Biochemist: The target is a DRBM domain-containing protein from Pleosporales: MTERTRTRREPLPNLRGEDETEIQLLTQLIESGAWMLSPLRPPTCVIGRIPPEEVTDGGPKYCVSLYSMGNGGVKGLDSGPKHGLTRKEALSKLLFQVETELGRMMITDKREKREREEVRDREERRAGGSGNN

The starting design is a 73-residue minibinder: SKSKFERLVEALVAAVFNESGGSAKLVFVGPEYKKGPLEVEFVNIDNSPLSEEEDKKVQKAAKKAFKKFLKSN

Folding the sequences together gives this model.
Amino acid sequence: MTERTRTRREPLPNLRGEDETEIQLLTQLIESGAWMLSPLRPPTCVIGRIPPEEVTDGGPKYCVSLYSMGNGGVKGLDSGPKHGLTRKEALSKLLFQVETELGRMMITDKREKREREEVRDREERRAGGSGNN
Amino acid sequence: SKSKFERLVEALVAAVFNESGGSAKLVFVGPEYKKGPLEVEFVNIDNSPLSEEEDKKVQKAAKKAFKKFLKSN
């Protein structure tokens, strides 16, 4: 059945081509980075066009966010959606957020490991001093 | 709290996941969702285009989820 023509879905020529490869690449980078933050299920990056009646003058036209399927259903990123005048702008903000969170996760993991080692060392010293009992 | 639009996107993500067994994903939601028709785009998880048959299946599932969402919201 082919009553619906494919040409209805295609954008005007002046809208096609120049963005789609970059948009796909940005989306893939975001999803790869987000997977490292939450490896249980591959996250999906979704681009939304904000309804025109909700667009304020000079305000964003696109929002993007990440979603994953979890045990309790669909879950979005705690940071929420990012906004932009173009798809590229909104995606660039989301990529930056993902990269920032990865950096924070790496720093936090190193600090927590150091703290656990310090607590263990103190407990061994305290136990050694108390071990005269 | 989540906006109405965010809740719609979540419903659509769930619908495509359930219909495709996780082999397809939602990549775009258009601005006409309140009035319809629903404008959504899906691709395979590897970003390749869906076949016409699979696209038709997930589009139908998305339309059903959209109608359910409108009744609840």

Where do they meet?

Structural biologist: Along the target's sheet. The binder's first strand pairs with it through backbone hydrogen bonds to target Ile47 and Arg49, while its first helix lies across target Val46, Tyr67, Met69 and Val74. All structures and binding changes here are computed predictions, not measurements.

Biochemist: Does A14Q compromise recognition of the target?

Structural biologist: No, predicted recognition improves. In the binder's helix, Ala14 only grazes target Met69 and Val74. The longer glutamine rests against Val74 and hydrogen-bonds to its backbone, which probably explains the gain. This mutant becomes the parent.

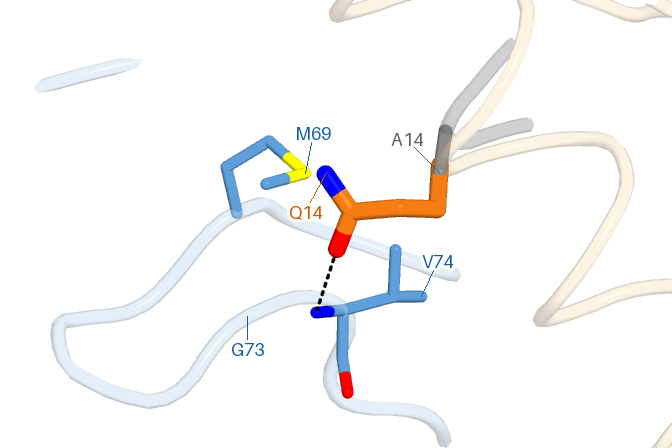
A14Q, with the old side chain gray, the new one orange, and target Met69, Gly73 and Val74 blue. Throughout, dashed lines are the polar contacts of just the one model drawn; some don't hold up in repeat predictions, and the text doesn't count them.

Biochemist: True or false: E6D strengthens binding.

Structural biologist: False; modelled binding weakens. Helix residue Glu6 leans on target Pro81, whereas aspartate, a carbon shorter, only brushes target Tyr67. A new salt bridge from binder Lys34 to target Glu54 does not compensate, so the parent stays.

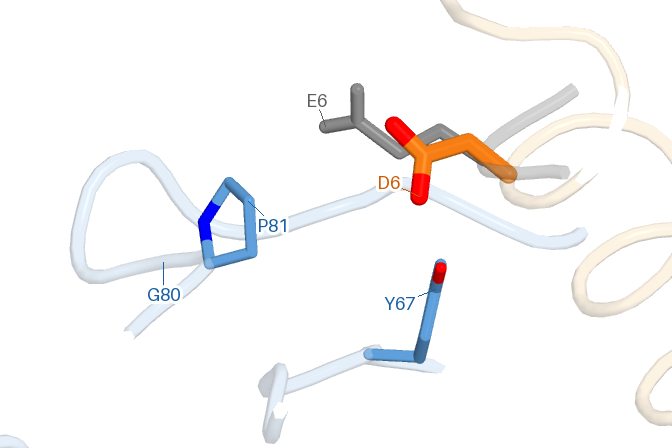
E6D beside target Tyr67, Gly80 and Pro81.

Biochemist: Is F28I better, worse or a tie?

Structural biologist: Far worse, by prediction. Phe28, on the binder's strand, lies against target Ile47 and Arg49. Isoleucine gives up both and meets target Leu15 instead. A broad, flat ring probably covers those side chains as a compact branched one cannot.

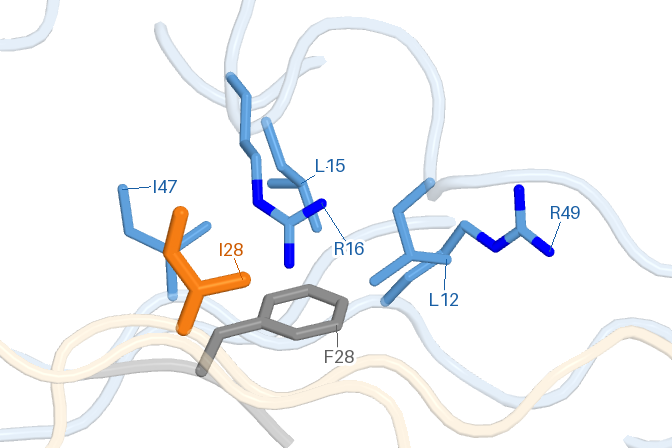
F28I with target Leu15, Ile47 and Arg49.

Biochemist: Does F17L give the target a stronger partner than the parent?

Structural biologist: No, a weaker one is expected. Leucine keeps this helix position's contact with target Met69 and adds Gly73. Elsewhere, though, binder Glu10 loses target Val74 and binder Phe28 loses target Arg49, so the cost may be indirect.

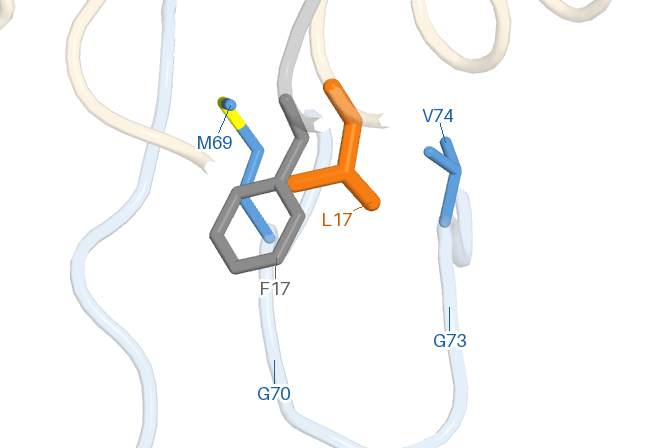
F17L near target Met69, Gly73 and Val74.

Biochemist: Which way does binding move with E6A?

Structural biologist: Downward, in the prediction. Alanine loses the glutamate's contact with target Pro81 and scarcely reaches Tyr67. Like aspartate, it may be too short.

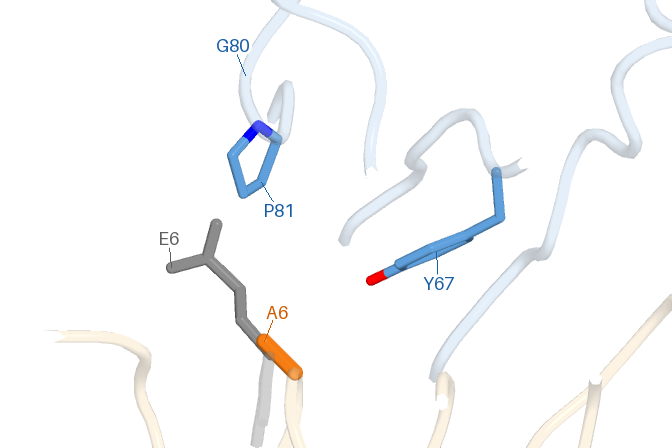
E6A with target Tyr67, Gly80 and Pro81.

Biochemist: Verdict on P31N?

Structural biologist: Predicted neutral, so it is not kept. Binder Pro31, late in the strand, sits against target Arg49; asparagine only skims Arg49, Pro51 and Pro52. Binder Phe5 picks up contact with Arg49, perhaps offsetting the loss.

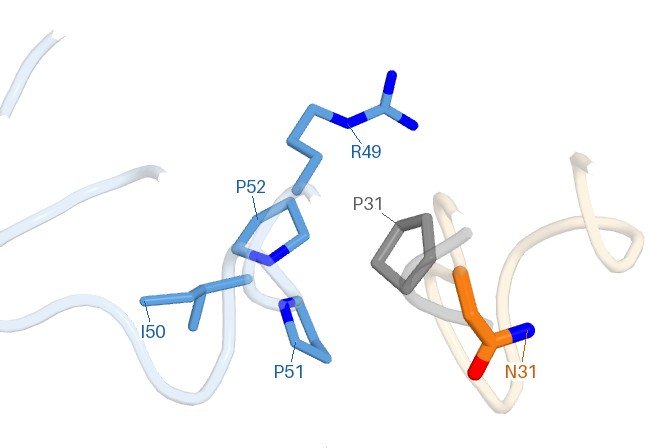
P31N alongside target Arg49, Pro51 and Pro52.

Biochemist: Does V29P compromise recognition?

Structural biologist: Yes, predicted recognition suffers severely. Binder Val29 makes backbone hydrogen bonds with target Ile47 and Arg49. Proline lacks the amide hydrogen and fits strands poorly, so it probably breaks the pairing. The mutant cannot be placed reliably, leaving its contacts unknown.

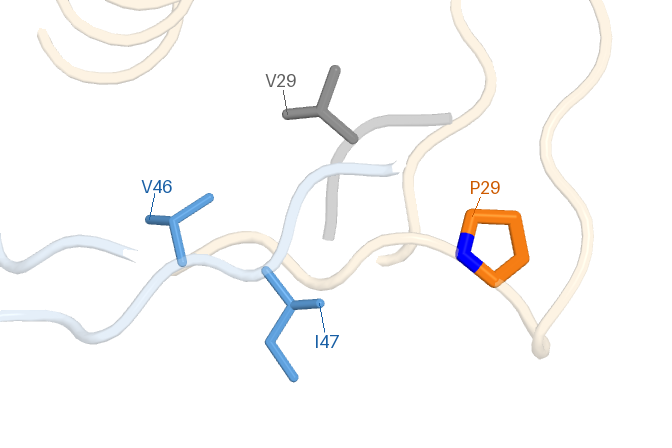
V29P laid onto the parent's pose, with target Val46 and Ile47.

Biochemist: True or false: V13E strengthens binding.

Structural biologist: False; computed binding is much weaker. Helix residue Val13 nestles against target Tyr67 and Val74, and glutamate retains only Val74. Putting a charge on this largely nonpolar patch is probably costly.

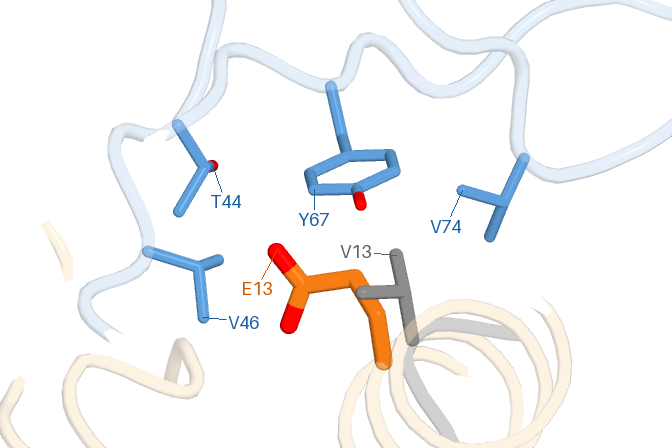
V13E among target Thr44, Val46, Tyr67 and Val74.

Biochemist: Better, worse or tie for V27L?

Structural biologist: Worse, as modelled. Both residues make the strand's backbone hydrogen bond to target Ile47, so the contacts do not explain it. Valine branches at its beta carbon, which favors strand geometry, and leucine may support that shape less well.

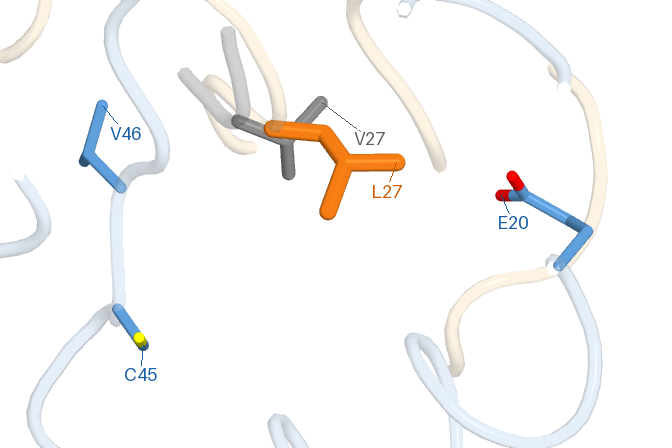
V27L near target Glu20, Cys45 and Val46.

Biochemist: Does V13W make a stronger partner?

Structural biologist: No, a far weaker one is predicted. Tryptophan keeps target Tyr67 and Val74 and adds Thr44 and Val46, but the binder shifts and its Glu10 loses Val74. Together with V13E, this suggests a space suited to something small and nonpolar.

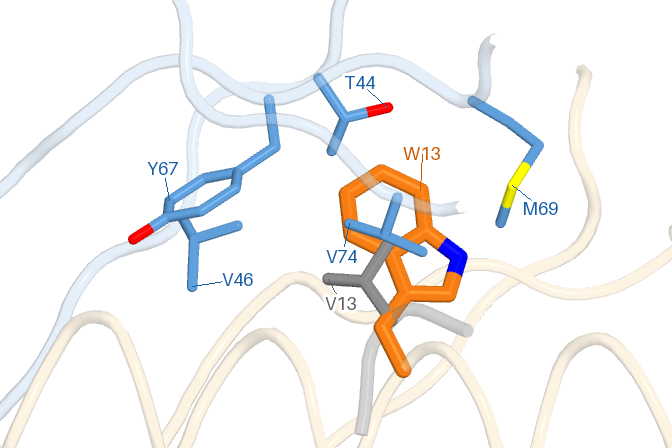
V13W with target Thr44, Val46, Tyr67 and Val74.

Biochemist: In which direction does G30W take binding?

Structural biologist: Upward: predicted binding improves. Gly30, in the binder's strand, hardly meets target Arg49. Tryptophan lies against it, and binder Phe5 gains contact with it too. An aromatic ring suits arginine's long chain and flat charged tip, and replacing glycine may also steady the strand. This mutant, retaining A14Q, is the new parent.

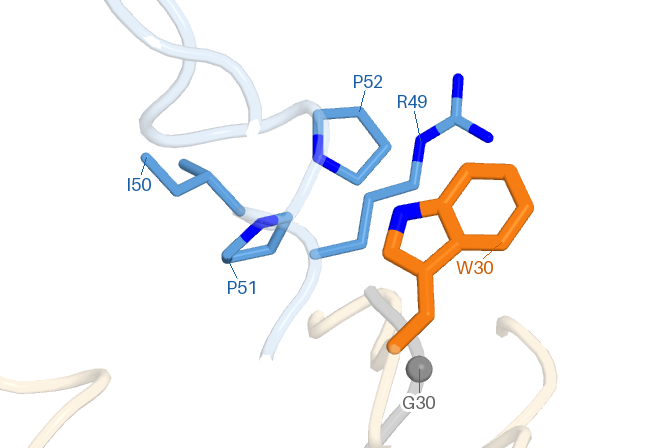
G30W beside target Arg49, Ile50, Pro51 and Pro52.

Biochemist: Your verdict on F17S?

Structural biologist: Neutral in the prediction, and not carried forward. Serine contacts target Met69, as phenylalanine does. The ring seems dispensable in this parent, so its loss alone is a doubtful explanation for the leucine result.

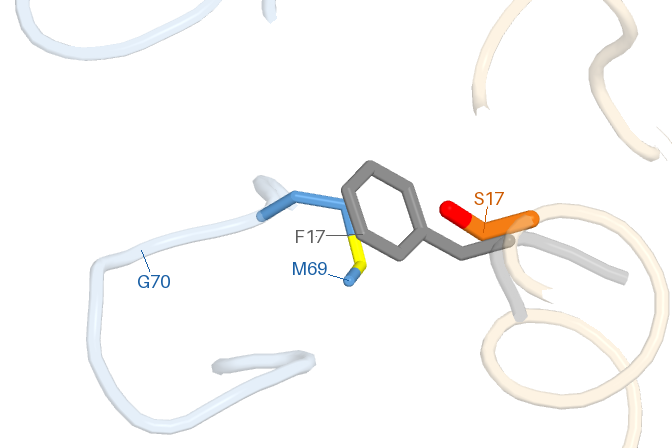
F17S with target Met69 and Gly70.

Biochemist: Does E6Q compromise recognition?

Structural biologist: No, computed recognition is about the same, and Glu6 stays. Glutamine has glutamate's length without its charge, suggesting that length matters more. It only brushes target Tyr67 and Pro81, however, so close contact with Pro81 cannot be the whole explanation.

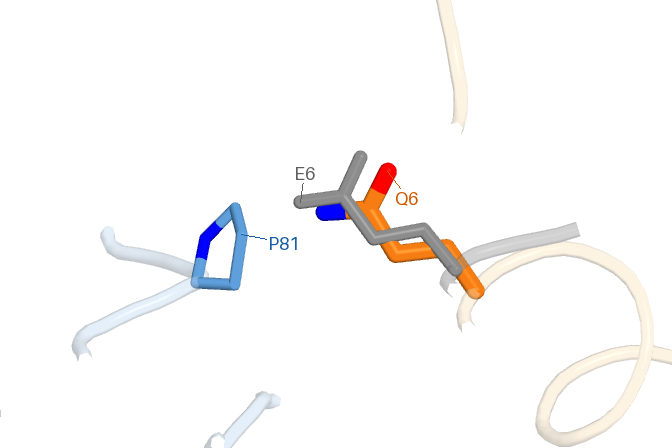
E6Q beside target Pro81.

Biochemist: True or false: E6D strengthens binding now that the parent has Trp30.

Structural biologist: False; predicted binding falls again. Aspartate trades firm contact with target Pro81 for glancing ones with Cys63, Ser65, Tyr67 and Pro81. Binder Phe5 also loses target Ile50, and binder Tyr33 its hydrogen bond to target Glu54. This again fits a preference for length.

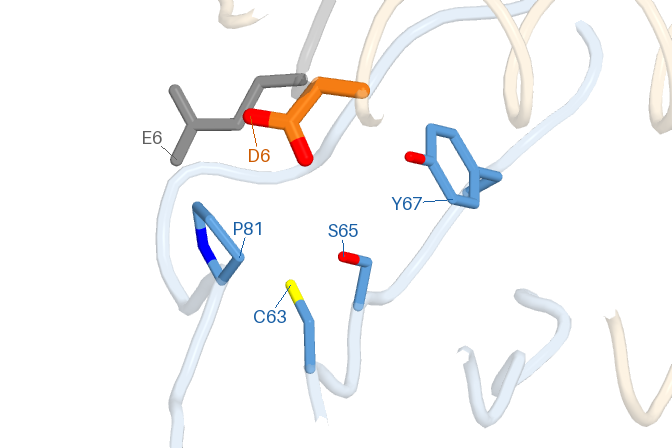
E6D among target Cys63, Ser65, Tyr67 and Pro81.

Biochemist: How would you tag V27I: better, worse or tie?

Structural biologist: A predicted tie, so valine stays. The backbone hydrogen bond to target Ile47 persists. Isoleucine has leucine's size but valine's beta branching, supporting the idea that strand preference counts here.

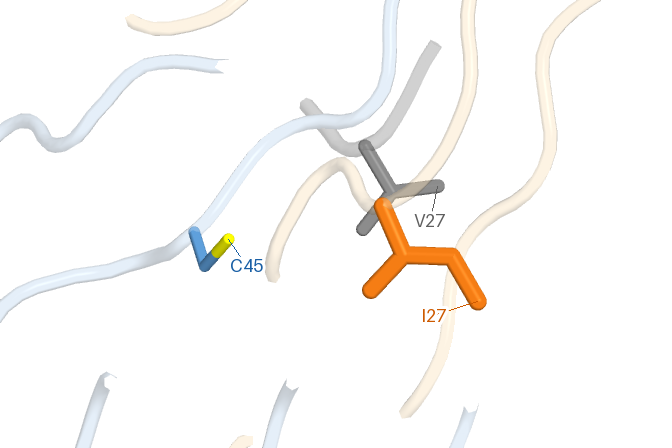
V27I next to target Cys45.

Biochemist: Does E32S give the target a stronger partner?

Structural biologist: No, an equivalent one, as modelled. At the end of the binder's strand, Glu32 rests on target Pro52, while serine instead hydrogen-bonds to target Glu53. The exchange appears even, and the parent stands.

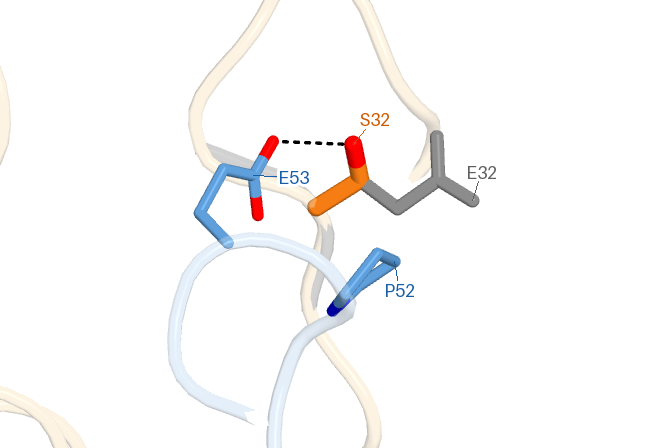
E32S with target Pro52 and Glu53.

Biochemist: Which design is best overall?

Structural biologist: A14Q/G30W, which has a confidently modelled interface and is predicted to bind better than the start: SKSKFERLVEALVQAVFNESGGSAKLVFVWPEYKKGPLEVEFVNIDNSPLSEEEDKKVQKAAKKAFKKFLKSN

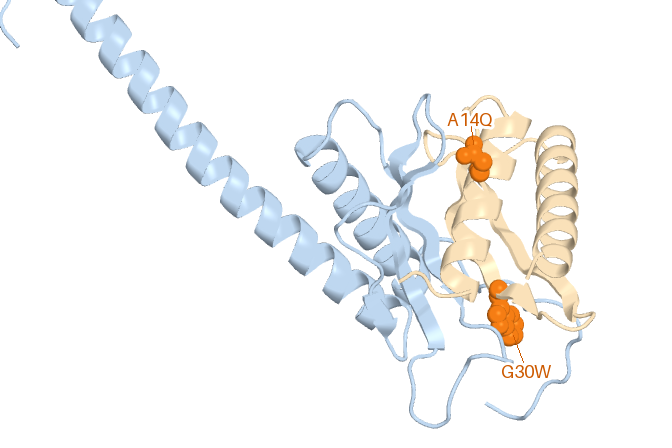
The final complex, with the target pale blue, the binder pale orange, and the A14Q/G30W side chains as orange spheres.

Biochemist: So what does this target want from a binder?

Structural biologist: The predictions favor a strand paired with target Ile47 and Arg49 through binder positions 27 and 29, with a beta-branched residue at 27 and an intact backbone amide at 29. Aromatic rings at 28 and 30 cover target Arg49, the first also covering Ile47.

On the binder's helix, they favor a small nonpolar residue at 13 against target Tyr67 and Val74, glutamine at 14 to reach the Val74 backbone, and glutamate or glutamine at 6. Binder Phe5, Val9 and Tyr33 also line the interface, and Lys25 forms a salt bridge with target Glu31, though no edit tests them.

Serine at 17 or 32 and asparagine at 31 appear tolerated. The predictions argue against aspartate or alanine at 6 and leucine at 17 or 27, and most strongly against glutamate or tryptophan at 13, isoleucine at 28 and proline at 29.